Mutations in a nanobody designed against a DUF6894 domain-containing protein

The target is a DUF6894 domain-containing protein from the Rhizobium/Agrobacterium group.

Target sequence: MVKYFLNVDLKDGFIPDTEGLDFLNLERATAEVISGMRDIIVEHIQQGETLALRAISITDDAGHLISIVTLADAVNGFLPGIKVSGLG

Starting nanobody, numbered sequentially rather than by an antibody scheme: QLQLVESGGGLVQPGGSLRLSCEASGFPVSTYIMYWYRQAPGKQRELVAFINPEGDTEYADSVKGRFTISRDNAKNTVYLQMNSLRPEDTAIYYCAKIRLYDLKFRRYWGKGTPVTVSS

Co-folded model of the target and the binder:
């Protein structure tokens, strides 16, 4: 088990994860991040609200940046016919 | 409202079997990664198994080959089949889901179902 911190990057702000969550590995943490971002995307579309979320930054227990999952990463293949600039 | 209700725990002898159930309300289990965790007395909760939307499963090394996670989408229920049980498997077993809510990732837990393995 590995503890990762899932920090939320917003258009106008940043919300640090101060508690962390245990995952089997980075692949599983990334999968949960993508799933959570897709839920937020669906909610905002259904409510007609502006989406402020830009990315999730995954850090370890020492505060090291391990990975960044962008909005583009989350929508890739999720919403057919939608293309988000910045895909690598 | 999200709810997870575990059942099926009990007292069993070493080498025995139990099947735990986790009935979910407020969301379809088929679209999320669903987890089983356990917590032995005086220890931290530890991951036991998970199943993703595609049906792929993973297990902690301590239970691999003995436990099987599965789901029934029509009943909105996740199962943990526990075979060849050992005293070390004694714990409260929790069903869990992670959700991004109010811009924070949070783990939702069921109430837990106790499993005791003793001779």
């Amino acid at each position: 088990m590995v503890k990762y911190f899932l920090n939320v990057d917003l258009k106008d702000g940043f919300i640090p994860d101060t508690e962390g969550l245990d995952f089997l590995n980075l692949e599983r943490a990334t999968a949960e991040v993508i799933s959570g971002m897709r839920d937020i995307i669906v909610e905002h579309i259904q409510q007609g609200e502006t989406l402020a979320l830009r990315a999730i930054s995954i850090t370890d227990d020492a505060g090291h940046l391990i990975s960044i999952v962008t909005l583009a990463d989350a929508v890739n293949g999720f919403l057919p016919g939608i293309k988000v600039s910045g895909l690598g | 409202q999200l709810q997870l209700v575990e059942s099926g725990g009990g007292l069993v002898q070493p080498g025995g079997s139990l099947r735990l159930s986790c009935e979910a309300s407020g969301f379809p289990v088929s679209t999320y990664i669903m987890y089983w965790y356990r917590q032995a007395p005086g220890k931290q909760r530890e991951l036991v198994a998970f199943i993703n939307p595609e049906g792929d499963t993973e297990y902690a090394d301590s239970v691999k080959g003995r436990f099987t996670i599965s789901r029934d989408n029509a009943k909105n229920t996740v199962y943990l089949q526990m075979n060849s049980l050992r005293p070390e498997d004694t714990a409260i077993y929790y069903c869990a889901k992670i959700r991004l809510y109010d811009l924070k990732f949070r783990r939702y837990w069921g109430k837990g179902t106790p499993v005791t393995v003793s001779s």

All structures and outcomes below are computed predictions, unverified by measurement.

The first round makes F105I in CDR3 of the starting binder, whose contacts are unknown because it cannot be placed reliably on the target. The variant is predicted to bind worse. Its placement is also uncertain, so no contact explains the loss, and the start remains the incumbent, the best design so far.

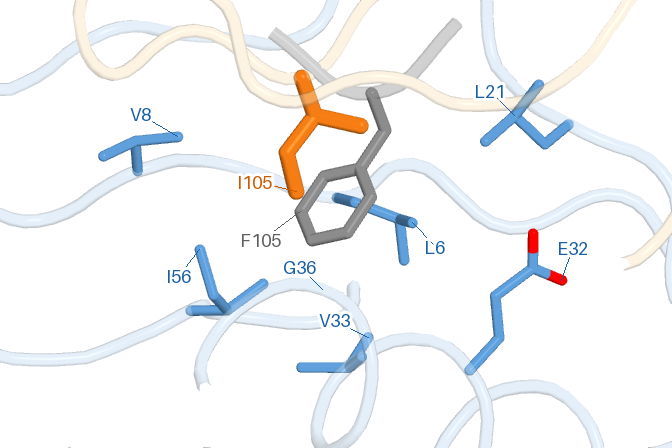
F105I near target L6, L21, V33 and I56, with the old side chain gray, the new one orange and target residues blue. Dashes in these pictures mark polar contacts in a single prediction; the text follows the consensus of the predictions, so the two can differ.

Round two makes I33Y+Y35R in CDR1, again with no dependable starting contacts. The variant loses predicted affinity and is dropped. It has no settled binding geometry, leaving the cause open.

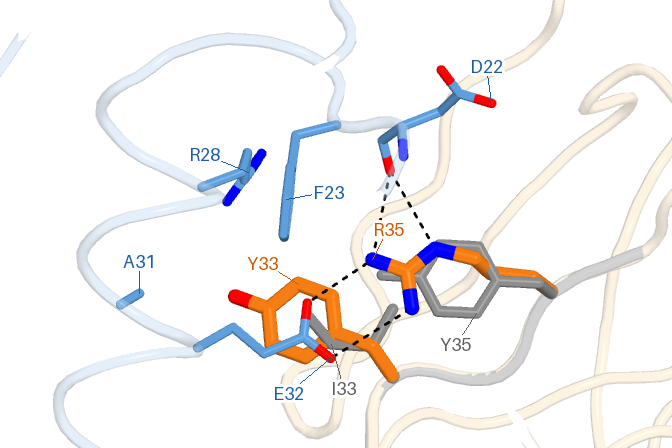
I33Y+Y35R near target D22, R28 and E32, with the old binder laid onto the new pose.

Round three makes R107Y, replacing a CDR3 arginine whose partners are unknown. Following this mutation, the binder is expected to bind more tightly, and it becomes the incumbent. The complex is now well defined, with Y107 lying against target L21 and hydrogen bonding to the backbone of target D22. Tyrosine probably anchors the loop by offering both a nonpolar ring and a polar group.

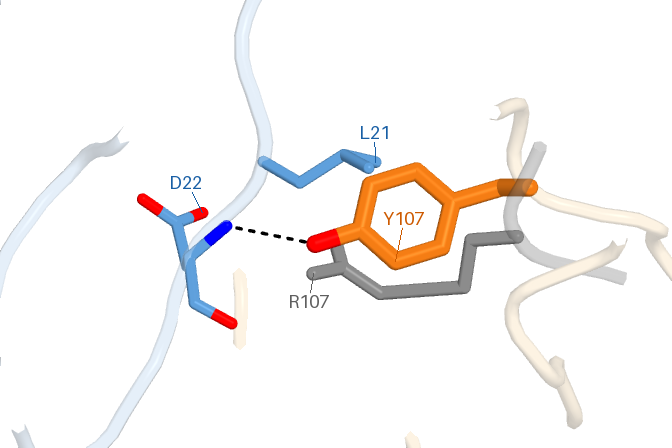
R107Y beside target L21 and D22.

Round four makes I33T in CDR1, where isoleucine rests against target F23 and E32 and hydrogen bonds to the latter through its backbone. Modeling suggests that the binder gains affinity, and the mutation is kept. Threonine only grazes target R28 and E32, but binder Y32 now meets target D39, and binder Y35 bonds to target E32. Binder F50 leaves target M1 and F23, and binder E54 loses a salt bridge to target R28. The smaller residue may let its CDR1 neighbors settle more favorably.

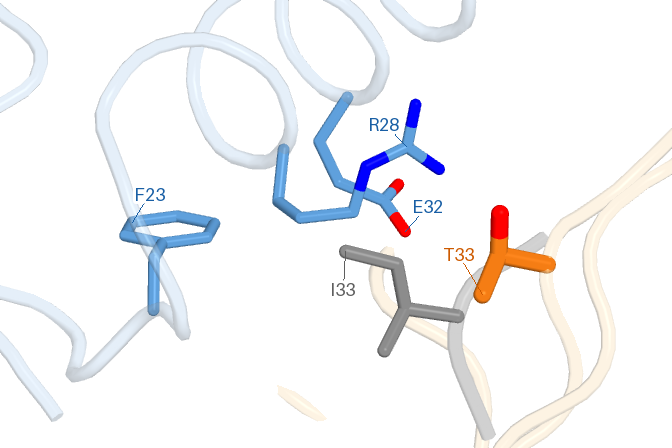
I33T among target F23, R28 and E32.

Round five makes R106S in CDR3, replacing an arginine that forms a salt bridge with target E19. Predicted binding goes up, and serine is carried forward. It only brushes target L21, while binder K104 now pairs with target D17 and E19. One well-placed lysine may serve this acidic loop better than the arginine does.

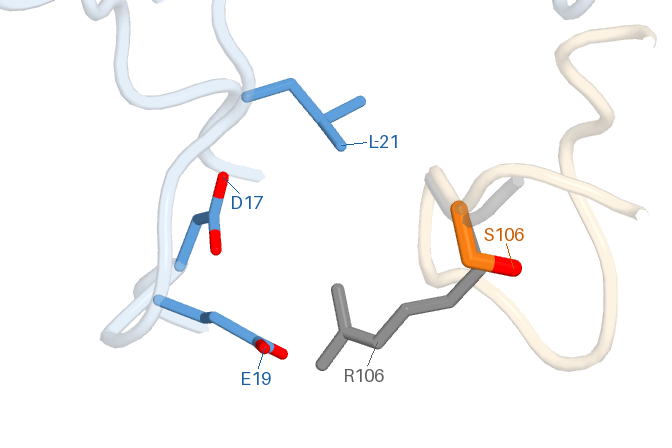
R106S near target D17, E19 and L21.

Round six makes Y35N in CDR1, where tyrosine leans on target E32 and hydrogen bonds to it. The variant is predicted to bind far worse and is discarded. Asparagine holds no stable contact, although binder T33 now presses on target E32. The short amide probably lacks the reach and surface of the ring.

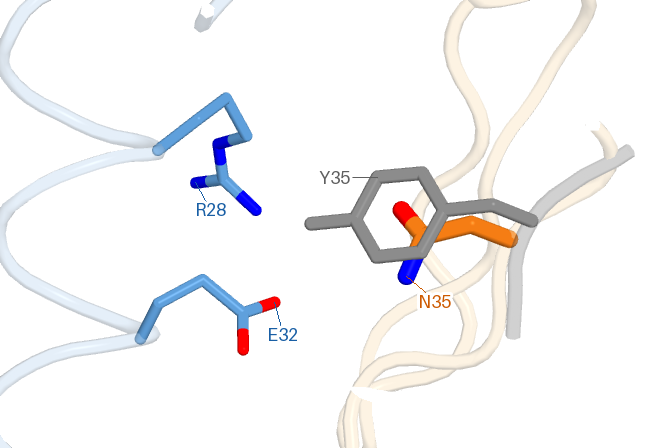
Y35N near target R28 and E32.

Round seven makes Y32L, replacing a CDR1 tyrosine that lies against target D39 and hydrogen bonds to it. The variant loses much predicted affinity, so the incumbent stands. Leucine scarcely reaches target S35, and binder K104 loses its bridge to target D17. A purely nonpolar side chain cannot hydrogen bond to a carboxylate, which likely contributes to the loss.

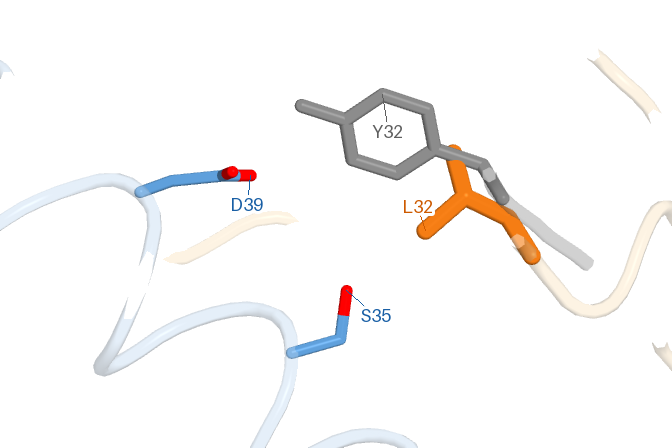
Y32L beside target S35 and D39.

Round eight makes T33N in CDR1, where the incumbent's threonine hydrogen bonds to target R28. Following this change, the binder is expected to bind far less tightly, and threonine stays. Asparagine instead touches and bonds to target E32, while binder L103 gains target V8 and binder K104 loses target D17. The new bond seems a poor substitute for the one to the arginine.

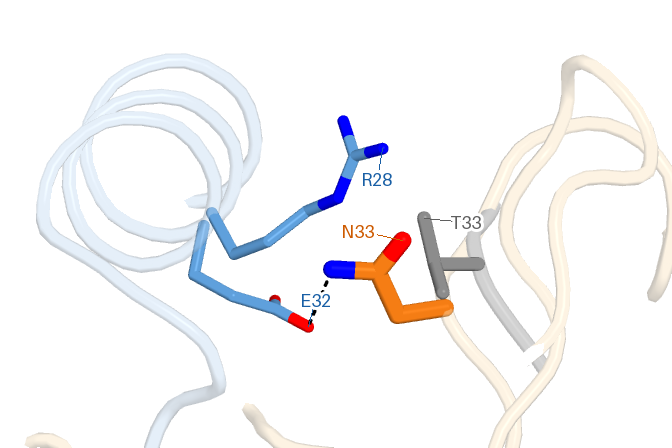
T33N with target R28 and E32.

Round nine makes T33V, exchanging the hydroxyl of the threonine bonded to target R28 for a methyl group. Modeling suggests a large loss of affinity, and the variant is set aside. Valine simply rests against target E32. Because the two residues are similar in shape, the result points to the hydroxyl as the valuable feature.

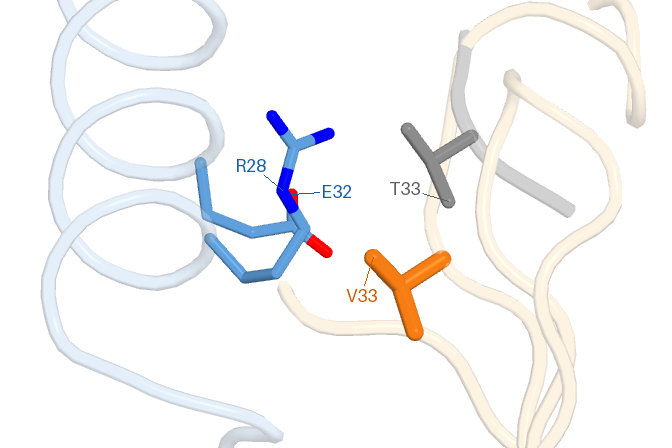
T33V with target R28 and E32.

Round ten makes T33D, putting a charge on the same partner of target R28. Predicted binding goes down, leaving the incumbent unchanged. Aspartate forms a salt bridge with that arginine, which binder N52 also now touches, but it sits against the negatively charged target E32. Binder Y35 loses its hold on that glutamate, and binder Y32 its packing against target D39. Repulsion and these losses plausibly outweigh the bridge.

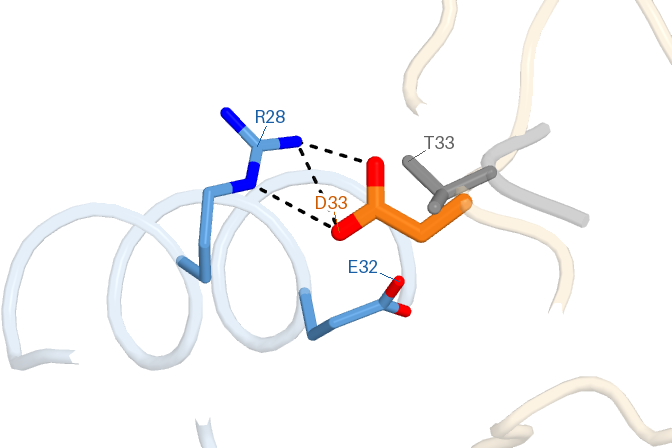
T33D with target R28 and E32.

Round eleven makes T33D+N52D, changing both the threonine bonded to target R28 and a CDR2 asparagine that only skims it. The variant is predicted to bind better and becomes the incumbent. Binder D33 bridges to target R28 and adds a backbone hydrogen bond to target E32, despite their like charges, while binder D52 lies against the arginine.

The tyrosine contacts lost in round ten are lost again, but binder Y35 now bonds to the backbone of target D22, framework Y37 of the binder bonds to the same residue, and binder F50 meets target M1. N52D is the only difference from round ten, so it helps when D33 is present, perhaps by seating the binder where these new bonds can form.

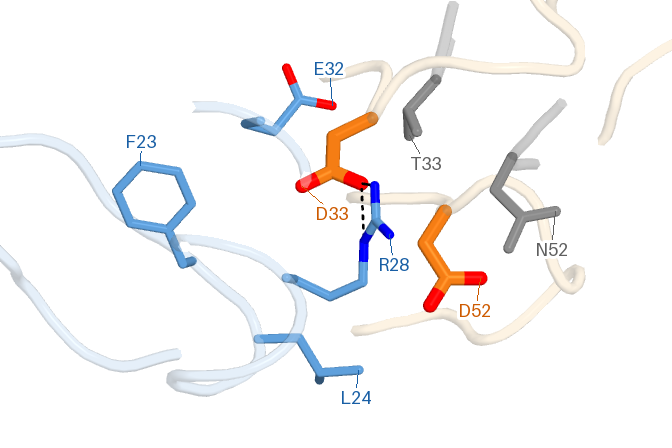
T33D+N52D near target F23, L24, R28 and E32.

Round twelve makes Y32K+F50Y. The CDR1 tyrosine now rests on target S35, and the CDR2 phenylalanine on target M1 and L24. The variant gains predicted affinity, and both mutations are kept. Binder K32 hydrogen bonds to target S35 and forms a salt bridge with target D39, while Y50 retains the phenylalanine's contacts. The long, positive lysine appears well matched to this acidic stretch of helix, although neither mutation is tested alone.

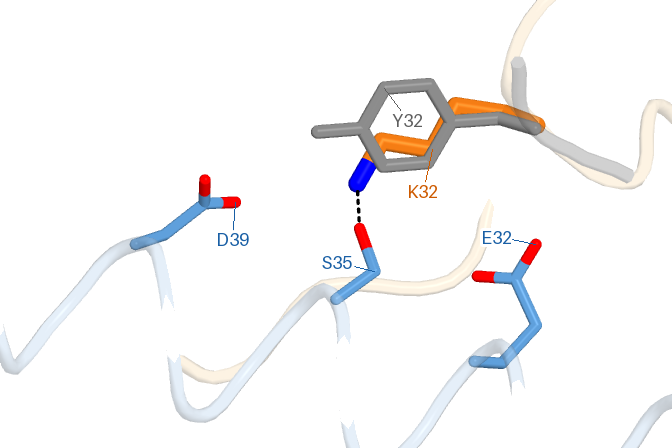
Y32K beside target E32, S35 and D39.

Round thirteen makes E58V+F105I. The CDR2 glutamate lies against target M1 and L24, and the CDR3 phenylalanine against target L6, V33 and I56. Following these mutations, the binder is expected to bind less tightly, and neither is retained. Valine keeps only target M1, and isoleucine trades target V33 for L21. Binder L100 gains target M37, while binder L103 loses target I15. Smaller side chains may cover these nonpolar surfaces less fully, but their separate effects are unresolved.

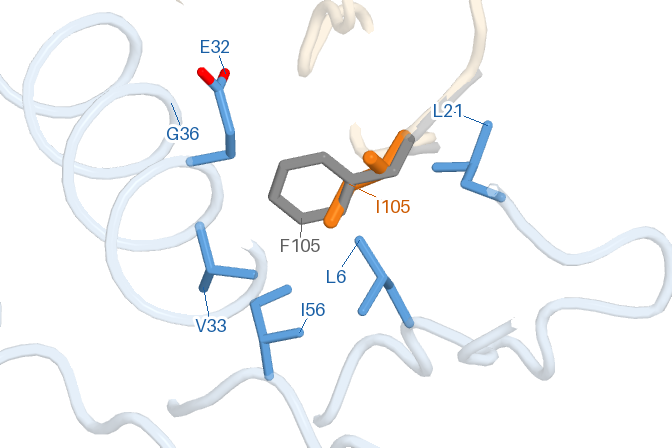
F105I among target L6, L21, V33 and I56.

Round fourteen makes K32H+D33T in CDR1, replacing the residues that form salt bridges with target D39 and R28, respectively. Modeling suggests that the binder loses affinity, so the incumbent holds. Both bridges give way to hydrogen bonds. Binder Y35 and Y37 lose their bonds to target D22, and binder Y50 leaves target M1. New contacts from binder Y35 and I98 to target E32, and from binder K104 to target E19, apparently do not compensate.

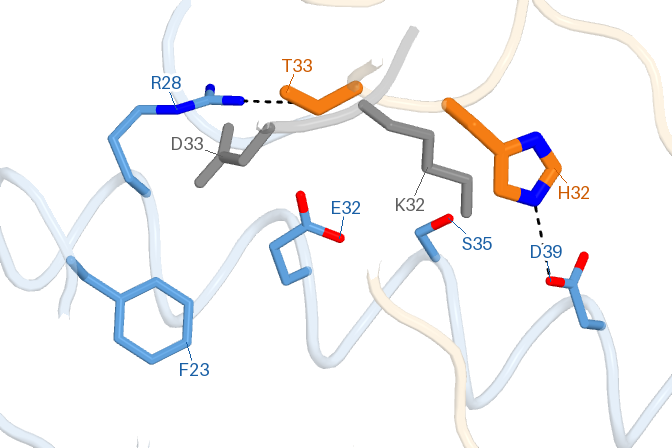
K32H+D33T near target R28, E32, S35 and D39.

Round fifteen makes D33T alone, replacing the aspartate that engages target R28 and E32. Predicted binding goes down, and aspartate stays. Threonine hydrogen bonds to the arginine, binder Y35 returns to target E32, and binder Y50 shifts from target M1 to R28. The bonds from binder Y35 and Y37 to target D22 again disappear. The preference of round ten is thus reversed, suggesting that binder D33 and D52 work together.

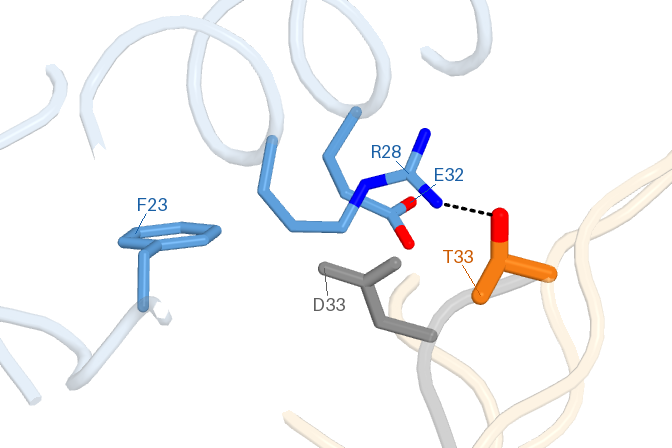
D33T near target F23, R28 and E32.

Round sixteen makes Y35N+L103G. The CDR1 tyrosine touches target D22 and bonds to its backbone, while the CDR3 leucine covers target L10 and I15. The variant is predicted to bind far worse and is rejected. Asparagine bonds to target R28, and glycine makes only glancing contact with target V8 and I15. Binder Y37 and P53 lose target D22 and R28, respectively, although binder K104 gains a bridge to target E19. Lost hydrophobic packing may matter, but Y35N alone is already costly in round six, so the share due to glycine is unclear.

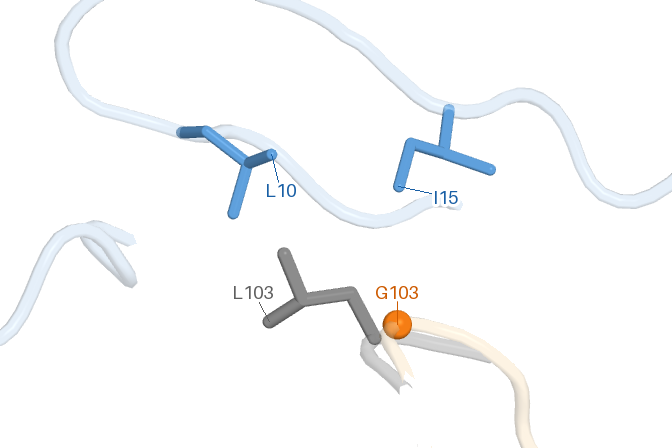
L103G beside target L10 and I15.

The best design overall comes from round twelve and carries Y32K+I33D+F50Y+N52D+R106S+R107Y. It has a confidently modeled interface and is predicted to bind far better than the start.

Final sequence: QLQLVESGGGLVQPGGSLRLSCEASGFPVSTKDMYWYRQAPGKQRELVAYIDPEGDTEYADSVKGRFTISRDNAKNTVYLQMNSLRPEDTAIYYCAKIRLYDLKFSYYWGKGTPVTVSS

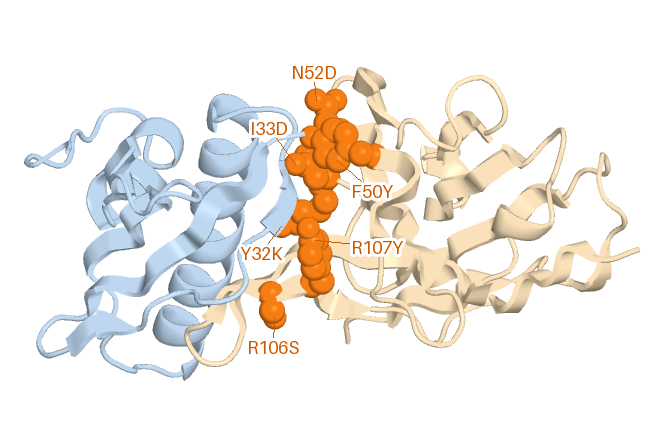
The final complex, with the target pale blue, the binder pale orange and side chains that differ from the start as orange spheres.

The predictions favor a binder that complements the target's charged helix, with lysine at binder position 32 facing target S35 and D39, and aspartates together at 33 and 52 facing target R28. Tyrosines at binder positions 35, 37 and 107 supply hydrogen bonds to target D22, and an aromatic ring at 50 covers target M1 and L24. In CDR3, binder I98, L100, L103 and F105 provide the hydrophobic contact, although their individual contributions are less well established, and serine is preferred to arginine at 106.

The predictions disfavor leucine at binder position 32, asparagine at 35, isoleucine at 105, arginine at 107, and isoleucine, valine or asparagine at 33. That last position depends on its surroundings: threonine is favored while the binder carries N52, and aspartate in the designs that carry D52.